# Minibinder against a putative HxlR-family transcriptional regulator

The target is a putative transcriptional regulator of the HxlR family, from the TACK group; the chain shown may be one domain of it.

Target sequence: MAKSNRAICLCPLEGVIDIISKKWALLIVNEIGNHGRIRYNDLMKEIQAISPKTLADTLKELVKYNLVKREAFNEIPPRVDYTLTKDGEELRKSIIPILQWALSKKGTVIAHCSCSI

Starting binder sequence: SIEIYMRMLRENLDNQEIKMNGVIIIVLMMILEALEAWLRRVEAEEDSEDRRNLIRQLRRLIRLARRKIRGQKRDLRRLMREHRRAQAQ

Structure prediction before any mutation:
Amino acid sequence: MAKSNRAICLCPLEGVIDIISKKWALLIVNEIGNHGRIRYNDLMKEIQAISPKTLADTLKELVKYNLVKREAFNEIPPRVDYTLTKDGEELRKSIIPILQWALSKKGTVIAHCSCSI
Amino acid sequence: SIEIYMRMLRENLDNQEIKMNGVIIIVLMMILEALEAWLRRVEAEEDSEDRRNLIRQLRRLIRLARRKIRGQKRDLRRLMREHRRAQAQ
Repeated sequence: MAKSNRAICLCPLEGVIDIISKKWALLIVNEIGNHGRIRYNDLMKEIQAISPKTLADTLKELVKYNLVKREAFNEIPPRVDYTLTKDGEELRKSIIPILQWALSKKGTVIAHCSCSI
Repeated sequence: SIEIYMRMLRENLDNQEIKMNGVIIIVLMMILEALEAWLRRVEAEEDSEDRRNLIRQLRRLIRLARRKIRGQKRDLRRLMREHRRAQAQ
């Protein structure tokens, strides 16, 4: 019945799982957020070992999911900048605590909690 | 378990690709745990069409998350092998 109700569609969560699973997506979101605004070539410099095709494809997906905004400027030569949307910044803020926790502990406390696998 | 991947992250912090692969695995495993917990709660509710529909969707997402984790683990094993080879040179 509509009242308890929750004819819930989880398709948006499928999209989140897909984008999180892309090899470089989370790093790209974090790097764009760190710079506030960044060009394609500068993003290539920040992410070692990423190919130009992989960066372009991943940026296209991030724009499609409304996590990144692409802005083209009519300059000579033409300039394209990437920024985070509100949703992209929220995603970034959600992953930073996980990274900080993992990086700030050398594993002493966690190792005690998980000795068998 | 998540602990194994956190340890691999700490041991390989200077390799950006390995680090990001490890973070992805950790995040997906946390999502999987949350989905599994959610499914258990919904399974305990009184039967209804809404409940059955939600169970179907949760099971689909759990399968998807497990597939993604498996792929990421394969990629991480490959990256670790390549990293060890590069360091031996």

All structures and effects below are computed, not measured: each effect rests on how a structure prediction model scores the interface.

1. When I24M/L61K is modeled on the starting design, the first incumbent, the predicted complex with the target is strongly destabilized. In the incumbent, binder Ile24 (helix 2) packs against target Ser21 and Lys23, and binder Leu61 (helix 3) sits on target Leu10, Leu13 and Glu14. Neither replacement is placed reliably. A charged lysine probably suits the leucine-lined site poorly, though Met24 may share the blame. The starting design stays.

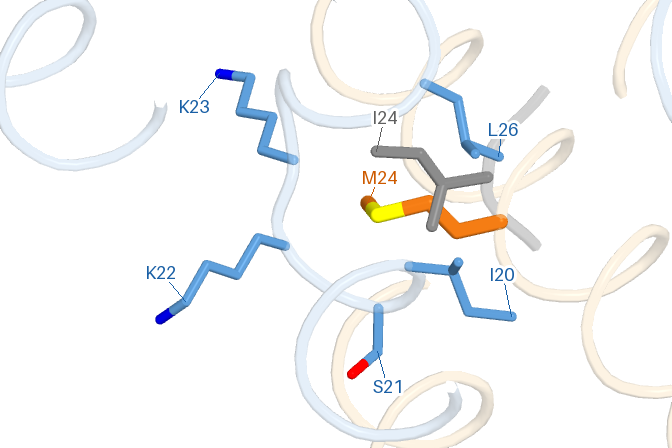
Close-up of I24M, with the old side chain in gray, the new one in orange and target residues Ile20, Ser21, Lys22, Lys23 and Leu26 in blue. Each close-up shows one of several predicted models, with close polar atoms joined by dashes; some don't hold up in repeat predictions, and the text doesn't count them.

2. Here's my read on R60G/L61V: probably no real difference in affinity. On helix 3, binder Arg60 forms a salt bridge with target Glu14, which Gly60 cannot replace. Val61 keeps Leu61's contacts with target Leu10, Leu13 and Glu14, while binder Met20 loses target Leu26. Valine is smaller than leucine but still hydrophobic, which may be why it is tolerated. The incumbent is unchanged.

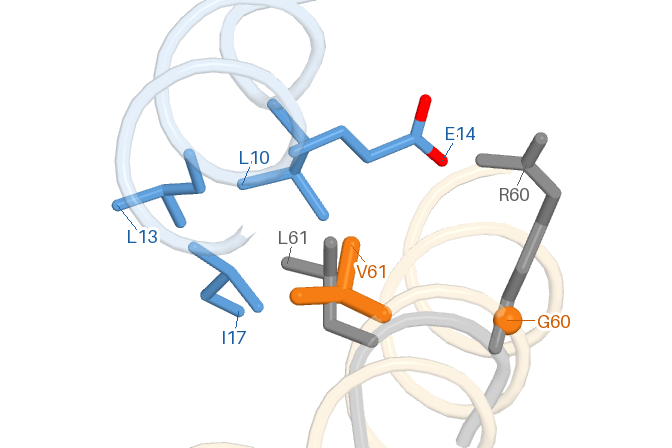
Close-up of L61V and R60G with target residues Leu10, Leu13, Glu14 and Ile17.

3. Status of M20W/V23I: predicted affinity improves over the incumbent. Both positions are on helix 2. Met20 packs on target Leu26 and Leu27; Trp20 keeps both and adds Asn30 and Ile95. Ile23 stays on target Leu99, as Val23 was, and neighboring binder Ile26 picks up target Ile98. The larger aromatic surface of tryptophan plausibly helps, but the round doesn't separate the two mutations. Both are carried forward.

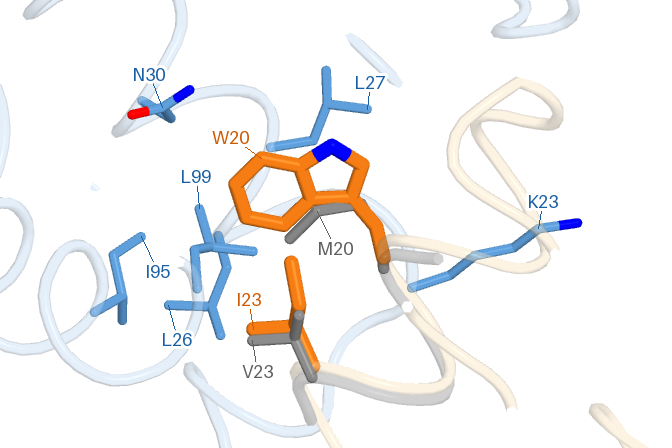
Close-up of M20W and V23I with target residues Lys23, Leu26, Leu27, Asn30, Ile95 and Leu99.

4. Computed for D50M/R60W: essentially unaltered binding to the target. At the start of helix 3, Asp50 only grazes target Lys3, Arg6 and Ala7, and Met50 only grazes Arg6. Trp60 gives up Arg60's salt bridge with target Glu14 but still packs against that residue. Binder Asn53 gains a contact with target Ala7. Tryptophan's bulk may offset the lost charge pairing. Neither mutation is kept.

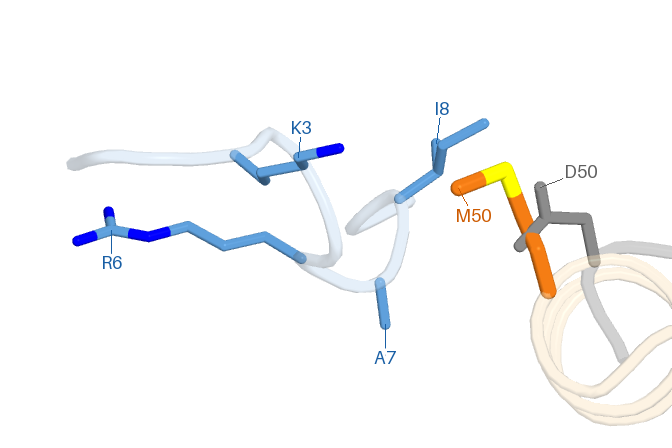
Close-up of D50M with target residues Lys3, Arg6, Ala7 and Ile8.

5. The M6A/I24T form of the binder is predicted to grip the target more tightly. On helix 1, Met6 touches target Ile98, Trp101 and Ala102; Ala6 keeps the last two. On helix 2, Ile24 packs on target Lys23, whereas Thr24 makes only slight contact with Ile20, Ser21 and Leu26. Elsewhere, binder Arg10 gains a hydrogen bond to the backbone of target Ala102 and packing on Leu103, and binder Leu28 reaches Ser21. Smaller side chains may ease the fit, though which mutation matters is unresolved. Both join the incumbent.

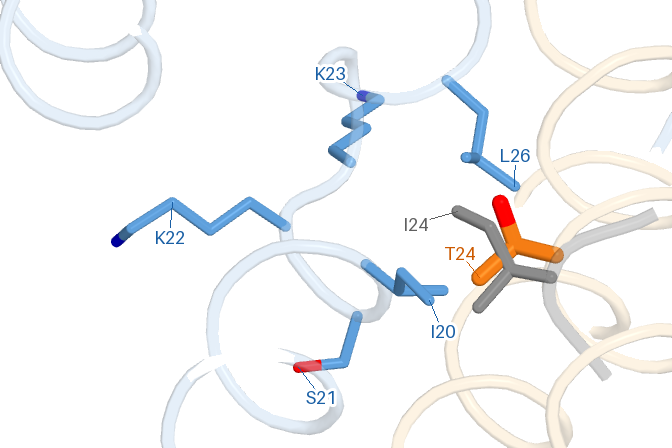
Close-up of I24T with target residues Ile20, Ser21, Lys22, Lys23 and Leu26.

6. When I2S/E36D is modeled, the predicted complex with the target is essentially unaffected. Ile2, near the start of helix 1, packs on target Trp101; Ser2 merely skims Ala111. On helix 2, neither Glu36 nor Asp36 holds a steady target contact, and both carry the same charge. Swapping a hydrophobic side chain for a polar one at position 2 might be expected to cost something, and the contacts don't explain why no cost appears. The incumbent stays.

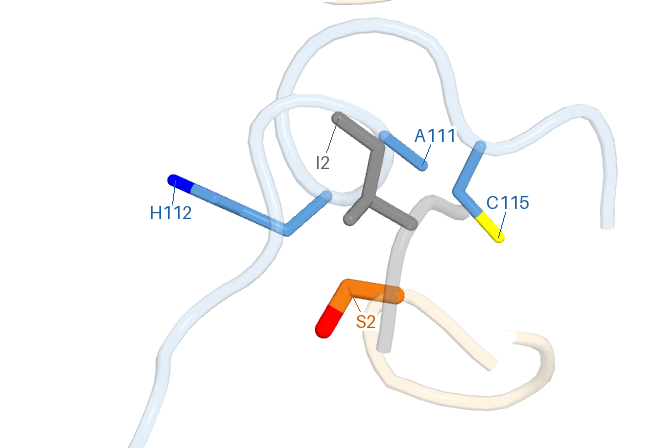
Close-up of I2S, the old binder laid onto the new pose, with target residues Ala111, His112 and Cys115.

7. Here's my read on M30I/E33A: probably no real difference in affinity. Both sit on helix 2. Met30 and Ile30 each pack on target Ile98, one hydrophobic side chain standing in for another. Position 33 has no steady target contact with either glutamate or alanine, so removing its charge probably matters little to the interface. The incumbent keeps Met30 and Glu33.

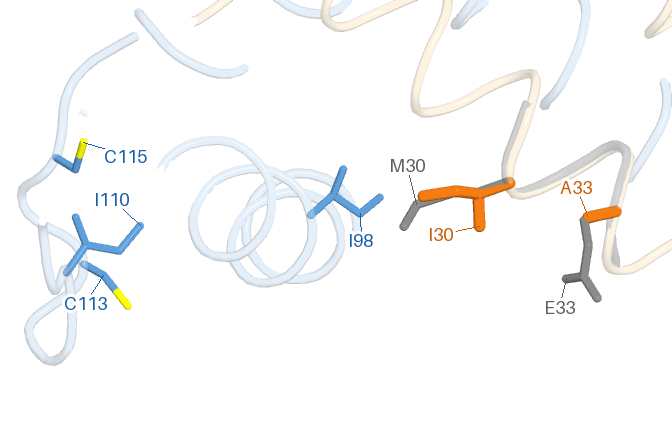
Close-up of M30I and E33A with target residues Ile98, Ile110, Cys113 and Cys115.

8. Status of W20N/L28T: predicted affinity is greatly diminished versus the incumbent. On helix 2, Trp20 covers target Leu26, Leu27, Asn30 and Ile95. Asn20 instead packs on Trp24 and Leu27 and hydrogen-bonds to the backbone of Lys23. Leu28 packs on target Ser21, which Thr28 just brushes. Binder Ile31 gains target Ile20, and binder Lys68 packs on Asp18. The likely problem is the loss of hydrophobic surface at two positions at once. Neither mutation is kept.

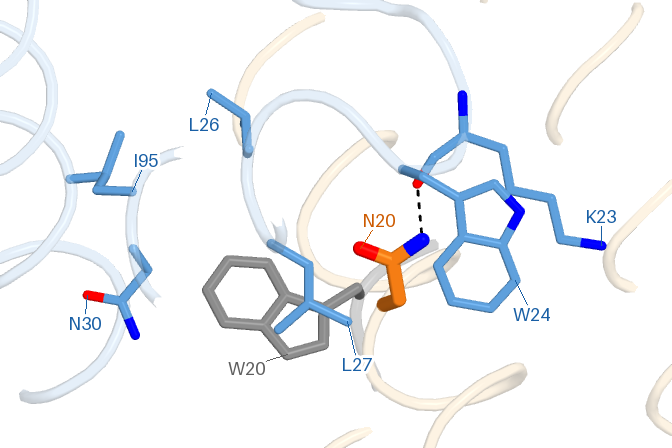
Close-up of W20N with target residues Lys23, Trp24, Leu26, Leu27, Asn30 and Ile95.

9. Computed for Q16D/L58Y: weaker binding to the target. Gln16, at the start of helix 2, packs on target Leu27 and hydrogen-bonds to the backbone of Glu46 and Gln48. Asp16 keeps only a faint contact with Glu46, and two negative charges there probably repel. On helix 3, Tyr58 stays on target Leu10 as Leu58 did, but binder Trp38 loses that same leucine. Binder Gln57 gains Cys9, and Lys68 packs on Asp18. The incumbent stands.

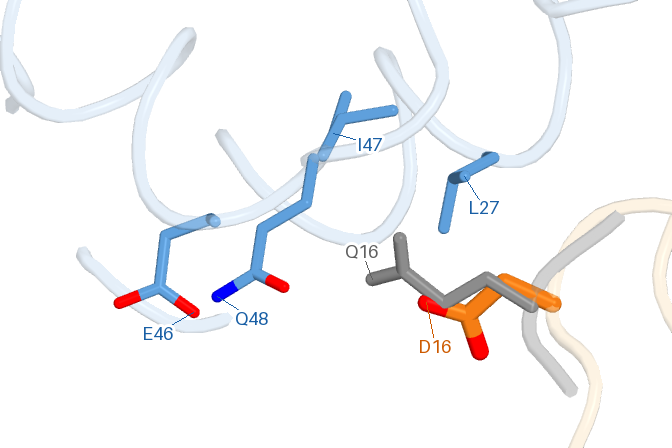
Close-up of Q16D with target residues Leu27, Glu46, Ile47 and Gln48.

10. The Q16M/W20M form of the binder is predicted to grip the target less tightly. Met16 packs on target Trp24 but loses Gln16's contact with Leu27 and its hydrogen bonds to the backbone of Glu46 and Gln48. Met20 touches Trp24 and Leu27, giving up Leu26, Asn30 and Ile95. Binder Val27 gains target Ile98, while Arg10 loses Lys105. Methionine's nonpolar side chain is a poor substitute for glutamine's hydrogen bonding, a likely part of the cost. Gln16 and Trp20 remain.

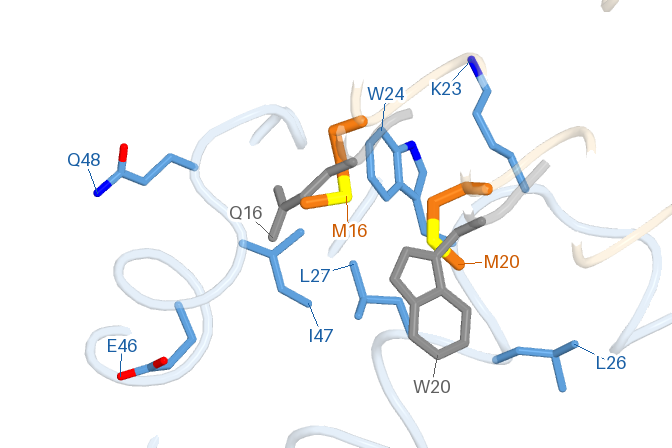
Close-up of W20M and Q16M with target residues Lys23, Trp24, Leu26, Leu27, Glu46, Ile47 and Gln48.

11. When Q16P/W20M is modeled, the predicted complex with the target is destabilized. Pro16 has no steady target contact, so Gln16's packing and both hydrogen bonds go. Met20 again packs on target Trp24 and Leu27 only. Farther off, binder Ala6 loses Ala102 and Arg10 loses Lys105. Proline's side chain has no polar group to replace glutamine's, but Met20 may contribute to the loss too. The incumbent is unchanged.

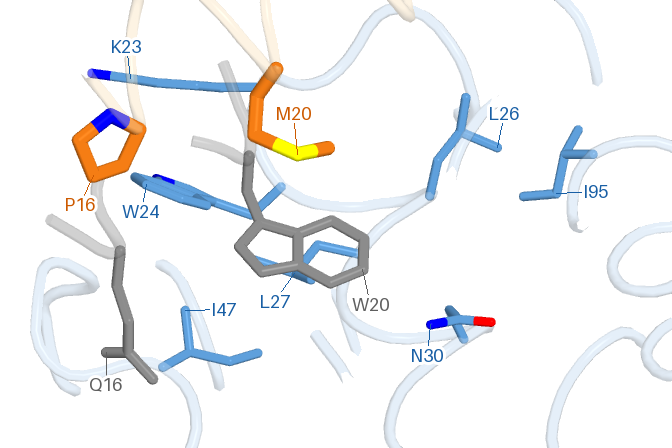
Close-up of W20M and Q16P with target residues Lys23, Trp24, Leu26, Leu27, Asn30, Ile47 and Ile95.

12. Here's my read on L28Y/D50Y: probably a large loss in affinity. Yet the contacts grow. Tyr28 packs on target Ile17, Ile20 and Ser21 and hydrogen-bonds to the backbone of Ile17 and Ser21, where Leu28 touches only Ser21. Tyr50 packs on target Arg6 and Ile8, where Asp50 makes only fleeting contact. Tyrosine's extra size may be hard to accommodate, but the listed contacts don't show why. Leu28 and Asp50 stay.

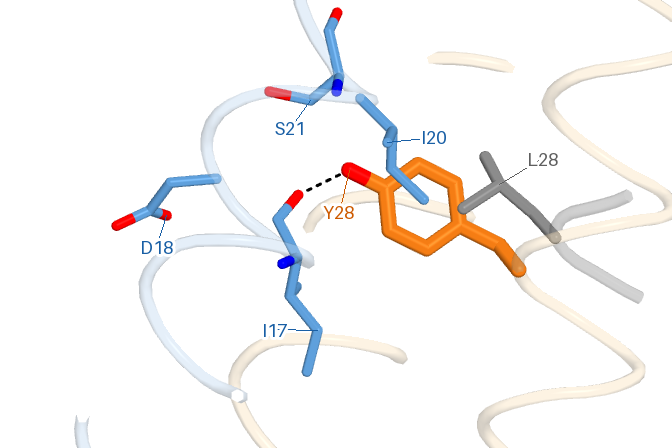
Close-up of L28Y with target residues Ile17, Asp18, Ile20 and Ser21.

13. Status of L9M/Q57Y: predicted affinity is diminished versus the incumbent. On helix 1, Met9 packs on target Ala102, which Leu9 only grazes. On helix 3, Gln57 hydrogen-bonds to the backbone of target Ile8 and Leu10; Tyr57 bonds to that of Leu10 and Cys11 instead, still packing on Leu10. Binder Trp20, Ile23 and Val27 gain target Leu99, Ile98 and Ile20 respectively. But binder Leu58 and Leu61 both lose Leu10, and Arg10 loses Lys105. The bulkier tyrosine may disturb its neighbors. Neither mutation is kept.

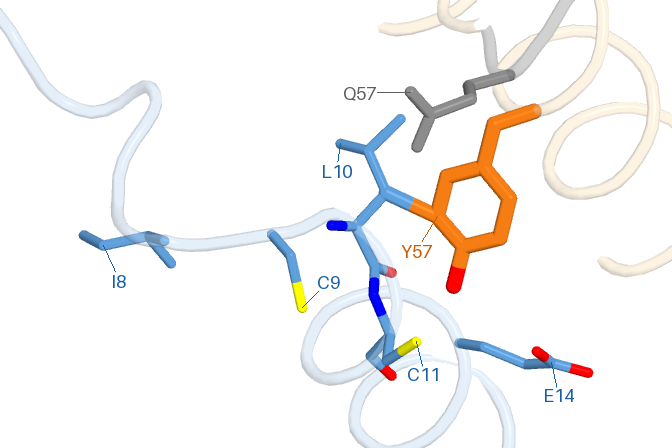
Close-up of Q57Y with target residues Ile8, Cys9, Leu10, Cys11 and Glu14.

14. Computed for W20I/Q57V: much weaker binding to the target. Ile20 packs on target Lys23, Trp24 and Leu27, missing Trp20's contacts with Leu26, Asn30 and Ile95. Val57 has no steady contact, so Gln57's packing on Leu10 and hydrogen bonds to the backbone of Ile8 and Leu10 vanish. Binder Ala6 and Arg10 also lose contacts at Ala102 and Leu103, while Lys68 packs on Asp18. Valine's side chain cannot hydrogen-bond, a probable share of the loss. The incumbent holds.

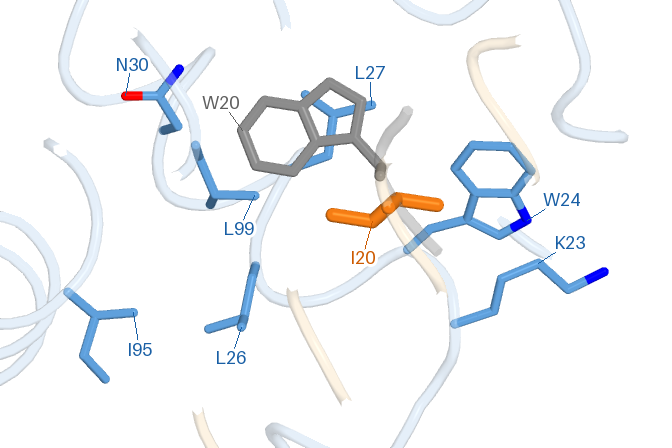
Close-up of W20I with target residues Lys23, Trp24, Leu26, Leu27, Asn30, Ile95 and Leu99.

15. The T24E/K68Y form of the binder is predicted to grip the target less tightly. Glu24 packs on target Leu26, where Thr24 has only light contacts. On helix 3, Lys68 forms a salt bridge with target Asp18 and packs on Ser21. Tyr68 keeps a hydrogen bond to Asp18 and packs on Ile17, Asp18 and Ser21, but it is neutral, so the loss of charge pairing may count. The share of each mutation is unknown. Thr24 and Lys68 stay.

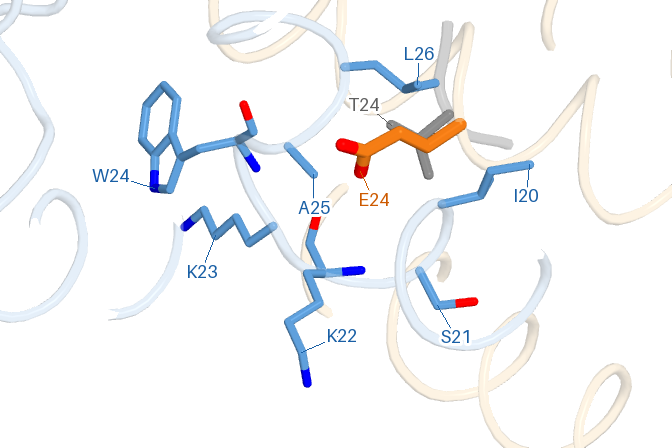
Close-up of T24E with target residues Ile20, Ser21, Lys22, Lys23, Trp24, Ala25 and Leu26.

16. When A6G/M30A is modeled, the predicted complex with the target is stabilized. Gly6 merely skims target Leu103, losing Ala6's packing on Trp101 and Ala102, and Ala30 keeps only a trace of Met30's contact with Ile98. Binder Arg10 loses its hydrogen bond to the backbone of Ala102 and its contact with Lys105. In return, binder Ile2 reaches Ala102 and Ile26 reaches Leu99. Less bulk may let these neighbors settle better. Both mutations are carried forward, unseparated.

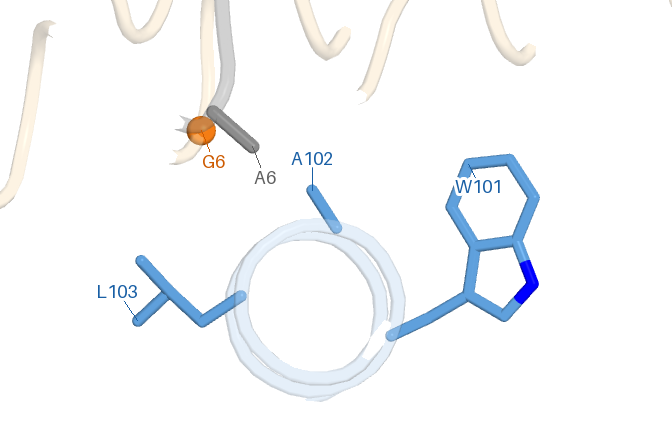
Close-up of A6G with target residues Trp101, Ala102 and Leu103.

17. Here's my read on G6I/L79I: probably no real difference in affinity. Ile6 packs on target Ala102 and Leu103, more than Gly6 manages, but binder Ile2 loses Ala102. Late in helix 3, Leu79 has no steady contact and Ile79 only brushes target Lys23. The hydrophobic gain at position 6 may be offset by the loss at Ile2. The incumbent keeps Gly6 and Leu79.

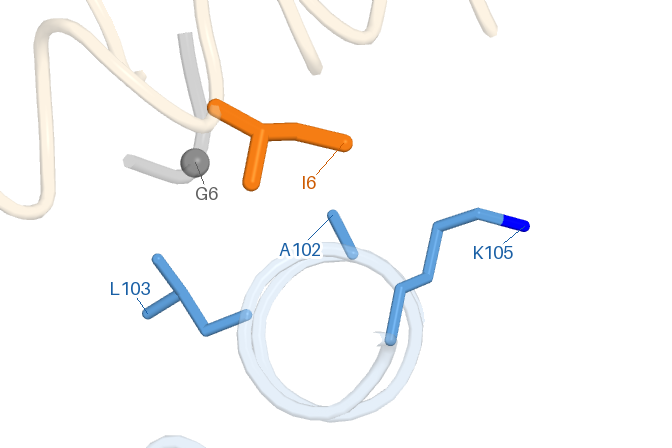
Close-up of G6I with target residues Ala102, Leu103 and Lys105.

The overall best is therefore the incumbent from round 16, which carries M6G, M20W, V23I, I24T and M30A relative to the start and is predicted to bind far better than it.

Final binder sequence: SIEIYGRMLRENLDNQEIKWNGITIIVLMAILEALEAWLRRVEAEEDSEDRRNLIRQLRRLIRLARRKIRGQKRDLRRLMREHRRAQAQ

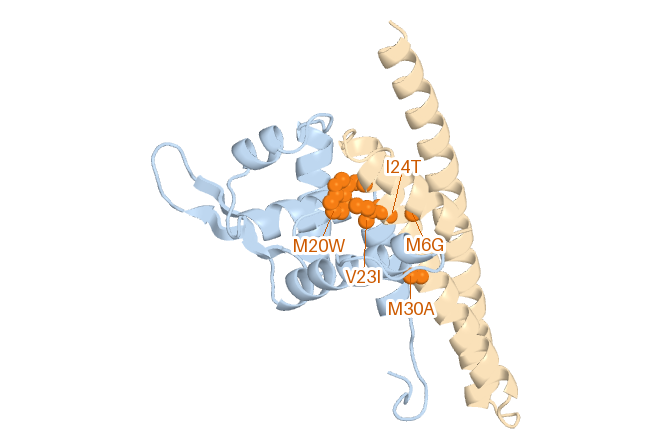
The whole final complex, with the target in pale blue, the binder in pale orange and the side chains that differ from the start as orange spheres.

## What this target wants from a binder

The predictions favor a broad hydrophobic side chain at position 20, over target Leu26, Leu27 and Asn30. Tryptophan serves there, and every round replacing it with methionine, asparagine or isoleucine does worse, though always alongside another mutation. Position 16 favors glutamine, which packs on Leu27 and hydrogen-bonds to the backbone of Glu46 and Gln48; aspartate, methionine and proline all appear in weaker designs. Gln57 looks similarly useful at the backbone of Ile8 and Leu10.

Around target Leu10, Leu13 and Glu14, position 61 favors a hydrophobic side chain: valine passes, while lysine appears in a much weaker design. Leucine is the best choice seen at position 28, with threonine and tyrosine both in much weaker pairs. Lys68 suits the acidic Asp18, but its own value is not isolated. The Arg60 salt bridge with Glu14 seems dispensable, since both rounds without it come out level.

Near target Trp101 and Ala102, and near Ser21, small side chains are favored: glycine at position 6, threonine at 24. Isoleucine at 6 is no better than glycine, and alanine at 30 belongs to the best design. What to avoid, on these predictions, is charge among the leucines, a second acid beside Glu46, and the assumption that more contacts mean tighter binding: L28Y/D50Y adds contacts and fares far worse, while A6G/M30A gives several up and fares better.